# Tuning a nanobody against an LprI family protein

The surface this nanobody covers is almost entirely helical, with hydrophobic side chains set among polar and charged ones, especially lysines. It belongs to a lysozyme inhibitor LprI family protein from Aggregatibacter aphrophilus, and the sequence here may be a single domain.

Target sequence: MIKYFEKYKVELNKSFKELVKVDENKLVIDSFKKSQILWNKFIIEDCKFMNSPMSLTQGEGYIIVYYECLEGHYNTRIKQINKMVDYIK

Starting nanobody (VHH): DVQLVESGGGLVNPGGSLRLSCAASGRTDIIFAVGWFRQAPGKEREFVVAILFDGTTRDAVSLEGRFTISRDNAKNTVYLQINSLRPEDTAVYYCASALVVVGDGPISPSDIDYWGQGTLVTVSS

Structure prediction before any mutation:
């Protein structure tokens, strides 16, 4: 579980480092850091919500695995940051 | 891009206290989290504590609250206060910084982008 998230963490870090290289004004970096704090808090609570056990587990409904939910957010965020880097380049 | 320099290590008696410092320089604007790891002889680097950009902290649960991180933004410096020192706390303590942190758990050594040189803490009587 931890091991398979390391790939996404590495890719996200790589994308951020590219953003740092293209951002000469520090303003994008300050804004990104604020966005990243809120994004991190959001994905945690979002994935806790999606993996709520009460109504979905009793009816044999689907359970969104917390870590699969996080994986989706990581992929989306990587794409968002890469688009920003490409736009600034 | 980022340089981290630790200080404050040394020899202390069991039950004592020690405060380590980590001064950051260079592109400190890109730092998202700063924290401490330690490595005892023959063991892997172990997460101790970190403070994030917004002031929130993360601690290793196994350390029973004996390790406290604080930050002085004016000096670009973080501190590790170690209380009630035990012989098993003997290790090289590394300052570490990460540019991206996700989740709410302990920070892995693989998440770290910049490491300091380390400062030795030896606990003996």
């Amino acid at each position: 579980m931890i091991k398979y998230f390391e790939k996404y963490k590495v890719e996200l870090n790589k994308s951020f480092k590219e953003l740092v290289k293209v951002d000469e004004n520090k303003l994008v970096i300050d804004s990104f850091k604020k966005s990243q704090i809120l994004w991190n808090k959001f994905i945690i609570e979002d994935c806790k919500f999606m993996n709520s056990p009460m109504s979905l587990t009793q009816g044999e409904g689907y359970i969104i695995v917390y870590y699969e939910c996080l994986e989706g957010h990581y992929n989306t965020r990587i794409k968002q940051i890469n688009k920003m880097v490409d736009y600034i380049k | 891009d980022v340089q981290l320099v630790e200080s404050g290590g040394g020899l202390v008696n069991p039950g004592g206290s020690l405060r380590l410092s980590c001064a950051a320089s260079g592109r400190t604007d890109i730092i998202f989290a700063v924290g401490w790891f330690r490595q005892a002889p023959g063991k892997e680097r172990e997460f101790v504590v970190a403070i994030l950009f917004d002031g929130t902290t993360r601690d290793a649960v196994s350390l029973e609250g004996r390790f406290t991180i604080s930050r002085d933004n004016a000096k670009n410096t973080v501190y590790l206060q170690i209380n009630s020192l035990r012989p098993e706390d003997t290790a090289v303590y590394y300052c570490a910084s990460a540019l991206v942190v996700v989740g709410d758990g302990p920070i892995s050594p693989s998440d770290i982008d910049y490491w300091g040189q380390g400062t030795l803490v030896t606990v003996s009587s």

All structures and outcomes are computed, not measured, with binding changes reflecting how a structure prediction model rates each variant's interface. Numbering is sequential along each chain rather than following an antibody scheme. Each variant makes one nanobody substitution in the baseline, the best design so far.

## 1. p.Asp29Ser

This CDR1 substitution is predicted to be tolerated. Position 29 hydrogen-bonds to target Lys33 through its backbone, which serine does as well as aspartate. Elsewhere, the nanobody's Arg27 gains a hydrogen bond to the backbone of target Val20 and its Val102 leaves target Trp39, with no net benefit.

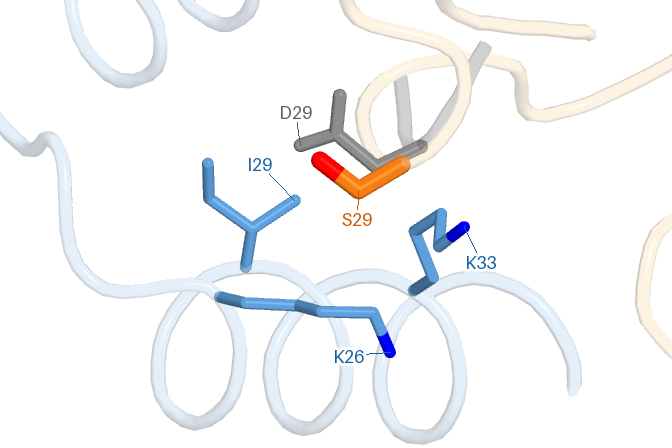
Close-up of p.Asp29Ser with the old side chain in gray, the new one in orange, and target Lys26, Ile29 and Lys33 in blue. In every panel, a dashed line is a polar contact in that particular model; some don't hold up in repeat predictions, and the text doesn't count them.

## 2. p.Leu99Phe

Phenylalanine at this CDR3 position scores level with the baseline. Both side chains rest against target Phe16 and Lys17, so the ring appears to offer little beyond what leucine provides.

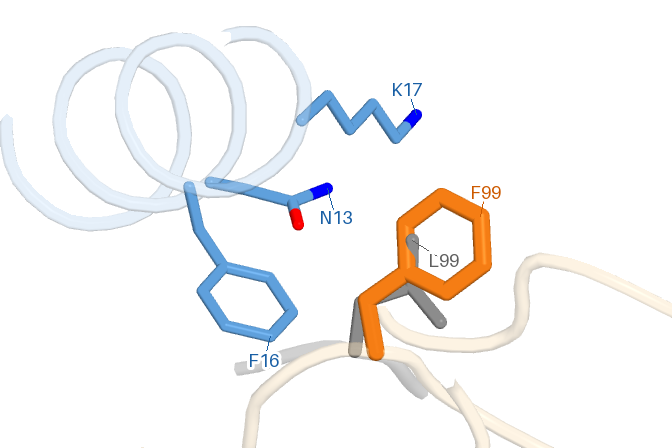
Position 99 in p.Leu99Phe, alongside target Asn13, Phe16 and Lys17.

## 3. p.Phe53Glu

Placing an acid here in CDR2 leaves predicted binding about the same. Phenylalanine lies against target Lys33. Glutamate keeps that contact, adds a salt bridge to the same lysine and reaches target Ile37. Surface salt bridges often gain little because both charges must give up water, which may apply here.

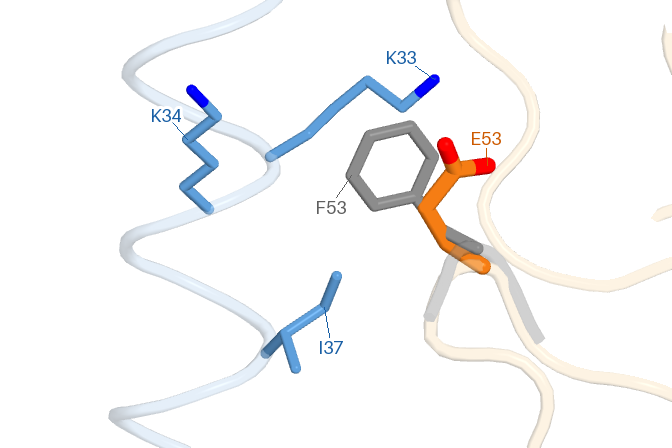
The p.Phe53Glu substitution with target Lys33, Lys34 and Ile37.

## 4. p.Val102Tyr

This CDR3 variant is predicted to bind about as tightly as the baseline. Valine touches target Lys9, Trp39 and Tyr74. Tyrosine trades Trp39 for Leu12 and Asn13, and hydrogen-bonds to Asn13 and the Lys9 backbone. Although nanobody Arg27 and Phe53 also gain contacts, its Val100 loses target Leu12, so the gains may be offset.

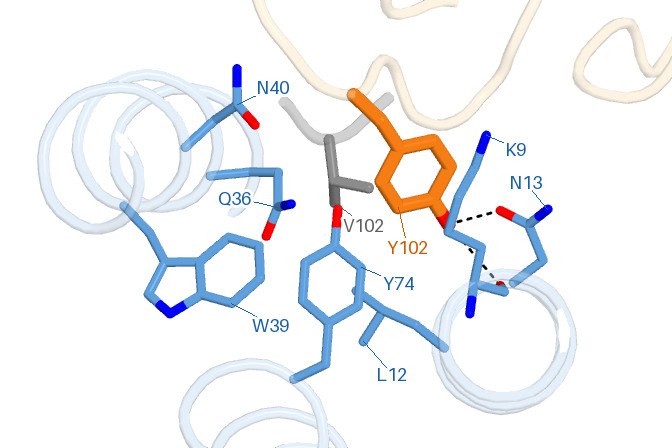
The p.Val102Tyr substitution among target Lys9, Leu12, Asn13, Trp39 and Tyr74.

## 5. p.Phe53Leu

Leucine at CDR2 position 53 is expected to make little difference. It retains phenylalanine's contact with target Lys33 and adds Ile37. In CDR1, Asp29 gains a salt bridge to target Lys26 while Ile31 loses its backbone hydrogen bond to target Lys33. The baseline is still the starting design.

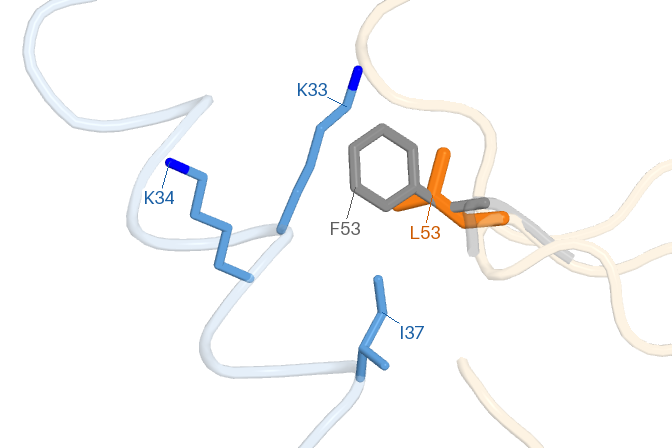
Close-up of p.Phe53Leu beside target Lys33, Lys34 and Ile37.

## 6. p.Asp111Trp

With this CDR3 substitution, the nanobody is predicted to bind more tightly. Aspartate forms a salt bridge with target Lys9. Tryptophan instead lies against that lysine, bonds to it through the backbone and hydrogen-bonds to target Glu6. Nanobody Val100 also gains a backbone hydrogen bond to Lys9, though Val102 loses target Trp39.

A lysine has a long hydrocarbon stem, and covering it with a broad ring may be worth more here than pairing with its charge. Trp111 joins the baseline.

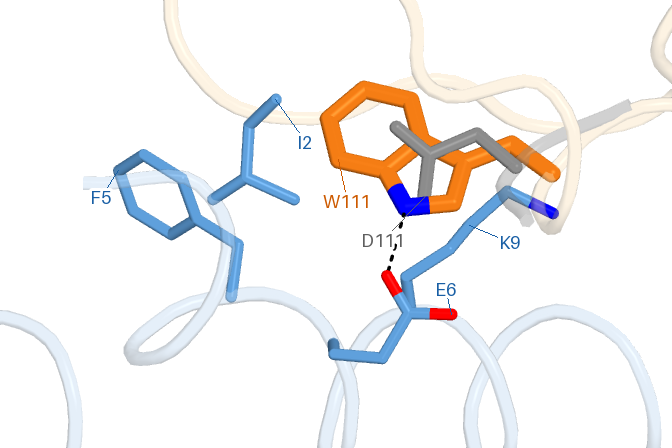
Position 111 in p.Asp111Trp, with target Ile2, Phe5, Glu6 and Lys9.

## 7. p.Ile112Val

Shortening this CDR3 side chain is predicted to be neutral. Neither residue makes a lasting contact with the target, and a new contact between nanobody Ile30 and target Phe16 brings no evident advantage.

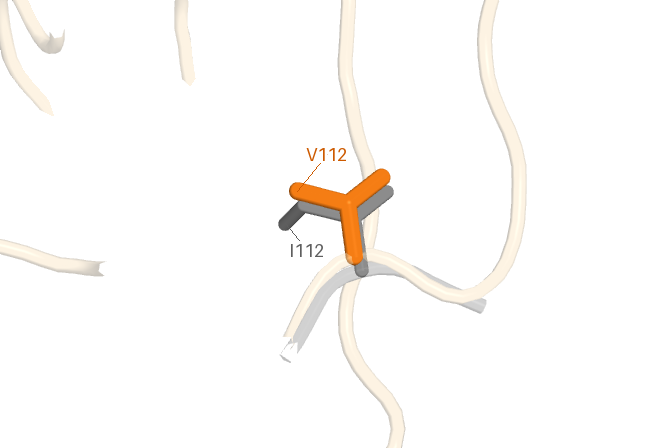
Close-up of p.Ile112Val, with no target residue near enough to be drawn.

## 8. p.Ile31Met

Methionine at this CDR1 position scores on a par with isoleucine. Both use only a backbone hydrogen bond to target Lys33, which probably explains why the side chain matters little.

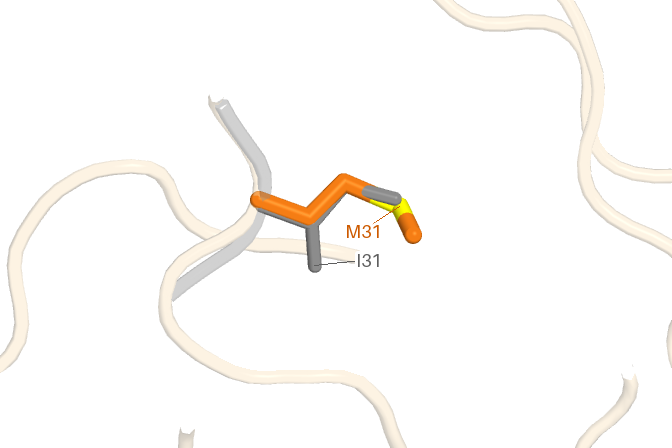
The p.Ile31Met substitution, with no target residue in drawing range.

## 9. p.Arg27Ile

This CDR1 substitution is predicted to be severely damaging. Arginine only grazes target Val20 and Ile29, yet with isoleucine the model cannot place the nanobody reliably. Such faint contacts do not explain the size of the loss.

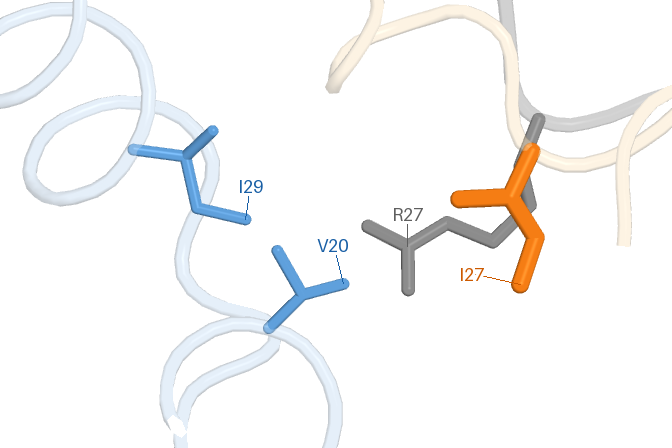
Position 27 in p.Arg27Ile, near target Val20 and Ile29.

## 10. p.Ser108Asn

Asparagine here in CDR3 is expected to neither help nor hurt. Serine sits at the fringe of target Ile2 and Glu6, while asparagine hydrogen-bonds to Glu6. At the rim of an interface, such a bond may simply replace one with water.

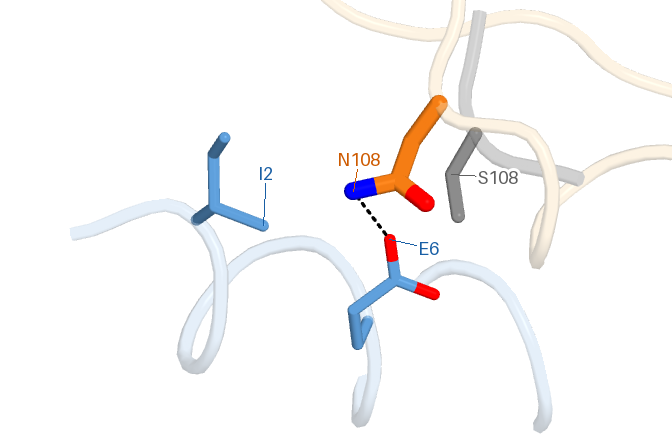
The p.Ser108Asn substitution next to target Ile2 and Glu6.

## 11. p.Ser108Met

Methionine at the same position is also predicted to be tolerated. It turns serine's glancing approach to target Ile2 into real packing. Since neither a polar nor a hydrophobic contact improves matters, this spot seems peripheral.

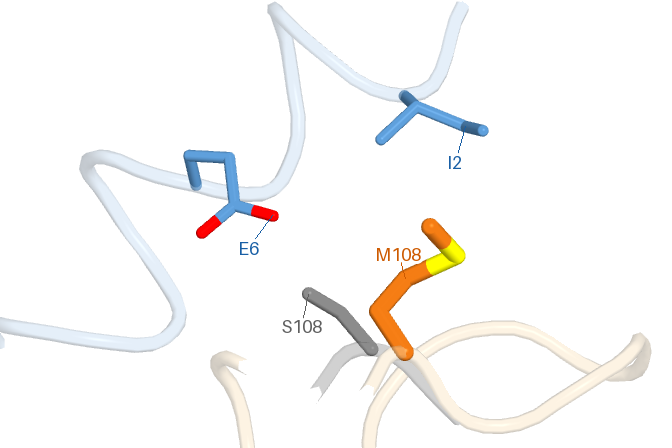
Close-up of p.Ser108Met with target Ile2 and Glu6.

## 12. p.Arg27Leu

Leucine at CDR1 position 27 scores far below the baseline. Arginine's light touch on target Val20 and Ile29 again gives way to a complex with no trustworthy placement. Both aliphatic replacements fare badly despite those hydrophobic neighbors, so arginine may support the loop's shape or the nanobody's orientation, though the contacts cannot confirm it.

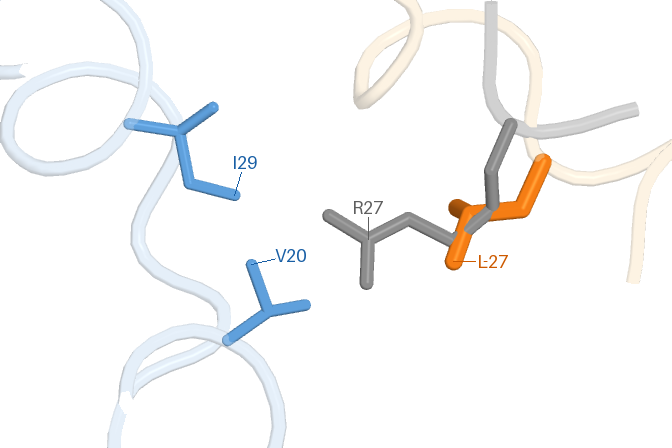
The p.Arg27Leu substitution near target Val20 and Ile29.

## 13. p.Phe53Tyr

Adding a hydroxyl to this CDR2 ring leaves predicted binding essentially unchanged. Tyrosine keeps phenylalanine's contact with target Lys33 and extends to Lys34, apparently too small an addition to matter.

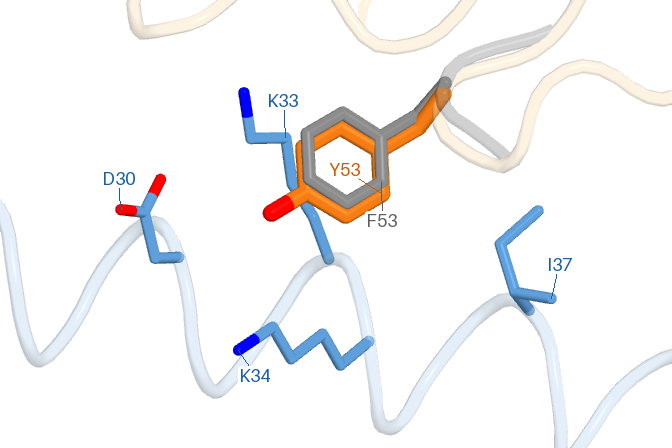
Position 53 in p.Phe53Tyr, with target Asp30, Lys33, Lys34 and Ile37.

## 14. p.Phe53Leu

Made on the baseline containing Trp111, this substitution is predicted to weaken binding. As in variant 5, leucine touches target Lys33 and Ile37 where phenylalanine touches Lys33, so the contacts do not account for the different outcome. Tolerance in one background evidently need not carry over to another.

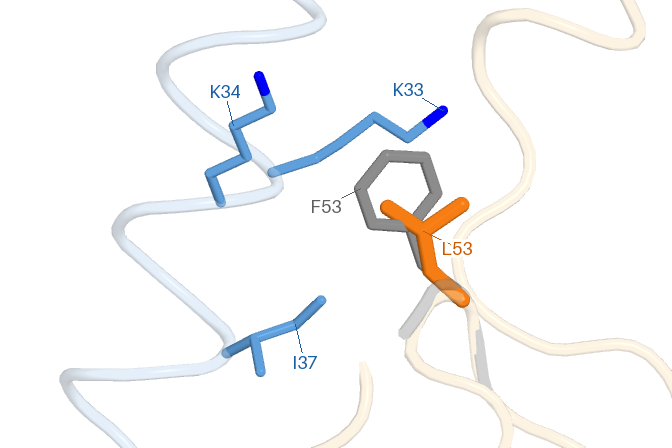
The p.Phe53Leu substitution with target Lys33, Lys34 and Ile37.

## 15. p.Gly103Asp

Replacing this CDR3 glycine is expected to hurt. Its backbone hydrogen bond to target Asn40 disappears, and aspartate merely brushes target Ile44. The nanobody also loses the hydrogen bonds from Val100 to target Lys9 and from Trp111 to target Glu6. Glycine may permit a close approach or a backbone turn on which the rest of the loop depends.

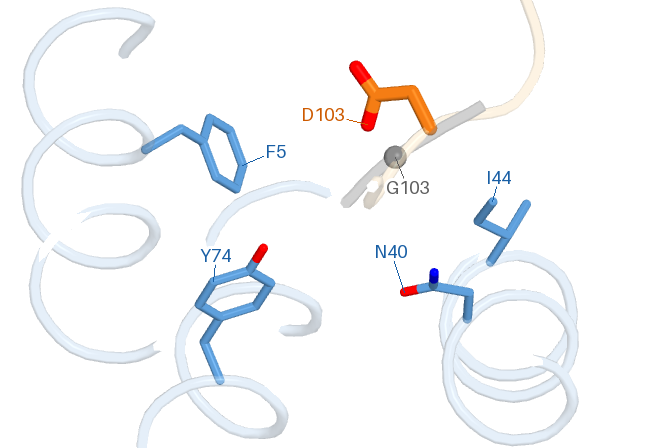
Close-up of p.Gly103Asp among target Phe5, Asn40, Ile44 and Tyr74.

## 16. p.Val100Ile

Lengthening this CDR3 side chain is predicted to be advantageous. Valine packs against target Lys9, Leu12 and Phe16. Isoleucine gives up the Lys9 packing, keeps Leu12 and Phe16, and reaches Asn13, Phe32 and Gln36. Its backbone still bonds to Lys9 and now to Asn13 as well.

CDR1 gains too: nanobody Ile30 meets target Phe16, and nanobody Phe32 meets the target's Phe16 and Phe32. The extra carbon plausibly fills a hydrophobic recess where the two loops converge. Ile100 is carried forward with Trp111.

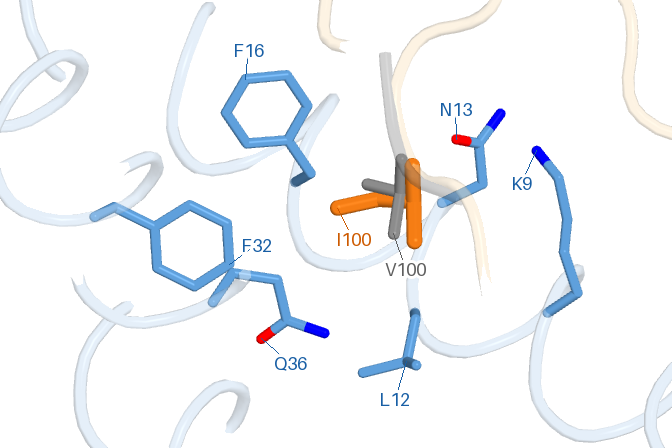
The p.Val100Ile substitution among target Lys9, Leu12, Asn13, Phe16, Phe32 and Gln36.

## 17. p.Ala98Thr

Threonine at this CDR3 position scores above the baseline. Alanine has no persistent target contact, whereas threonine hydrogen-bonds to target Lys9, a natural partner for its hydroxyl. Nanobody Asp29 also settles against target Lys26 and Asp104 pairs with target Lys48, while Asp113 loses its salt bridge to target Lys17.

The benefit may come from both the new bond and these wider adjustments. Thr98 enters the baseline.

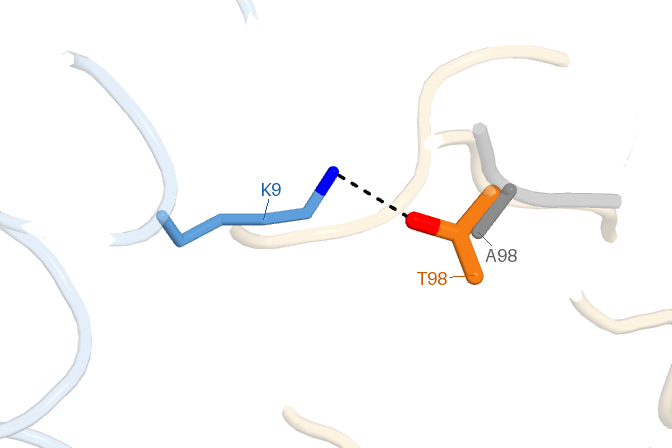
Position 98 in p.Ala98Thr, beside target Lys9.

## 18. p.Ser110Glu

This CDR3 variant is predicted to bind much more weakly. Serine hydrogen-bonds to target Glu6, while glutamate puts a negative charge next to that acid. Nanobody Val102 and Trp111 both lose contact with target Phe5, suggesting that repulsion displaces this part of the loop. Ser110 stays.

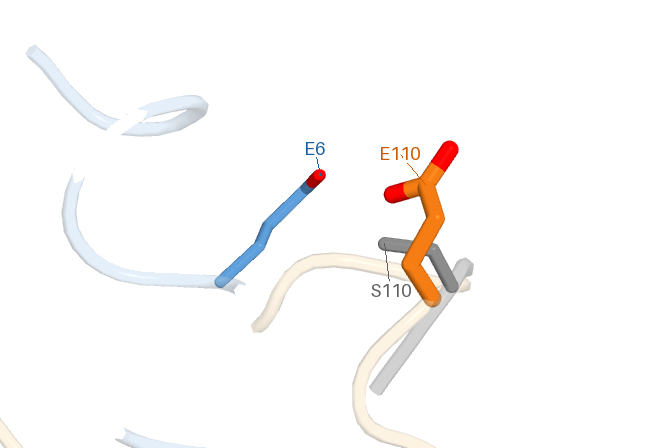
Close-up of p.Ser110Glu with target Glu6.

## The resulting design

The best design is variant 17, combining p.Ala98Thr, p.Val100Ile and p.Asp111Trp, all in CDR3. It is predicted to bind far more tightly than the starting nanobody, and its interface is modelled with confidence.

Final sequence: DVQLVESGGGLVNPGGSLRLSCAASGRTDIIFAVGWFRQAPGKEREFVVAILFDGTTRDAVSLEGRFTISRDNAKNTVYLQINSLRPEDTAVYYCASTLIVVGDGPISPSWIDYWGQGTLVTVSS

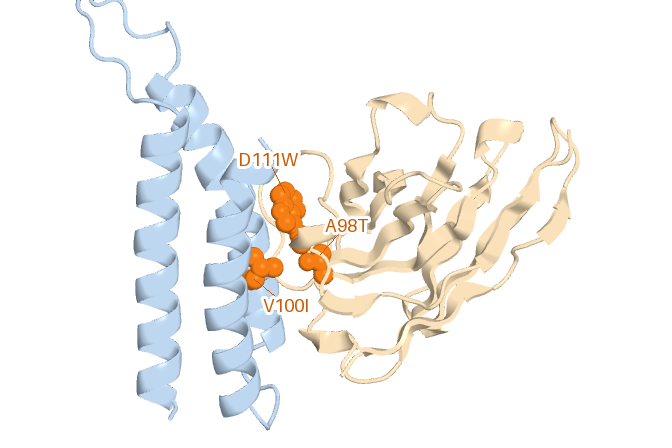
The whole final complex, with the target in pale blue, the nanobody in pale orange and the side chains that differ from the start as orange spheres.

## What this target wants from a binder

The predictions favor close hydrophobic packing around target Leu12, Phe16 and Phe32. Isoleucine suits nanobody position 100, with the nanobody's Ile30, Phe32 and Leu99 joining it on target Phe16.

Around target Lys9, they favor a broad aromatic at position 111 and a small hydroxyl side chain at 98. In the final model, Trp111 also covers target Ile2, Phe5 and Glu6, and nanobody Asp113 supplies a salt bridge to Lys9. Further along, the nanobody's Asp54 and Asp104 pair with target Lys41 and Lys48, although none of these three acids is tested by substitution.

The predictions also favor keeping Arg27, Gly103 and Ser110, and an aromatic ring is the cautious choice at 53. They argue against aliphatic replacements at 27, aspartate at 103 and, at 110, a negative charge facing target Glu6. Nanobody positions 29, 31, 99, 102, 108 and 112 accept the substitutions tried, but extra contacts at 102 or 108 bring no predicted gain.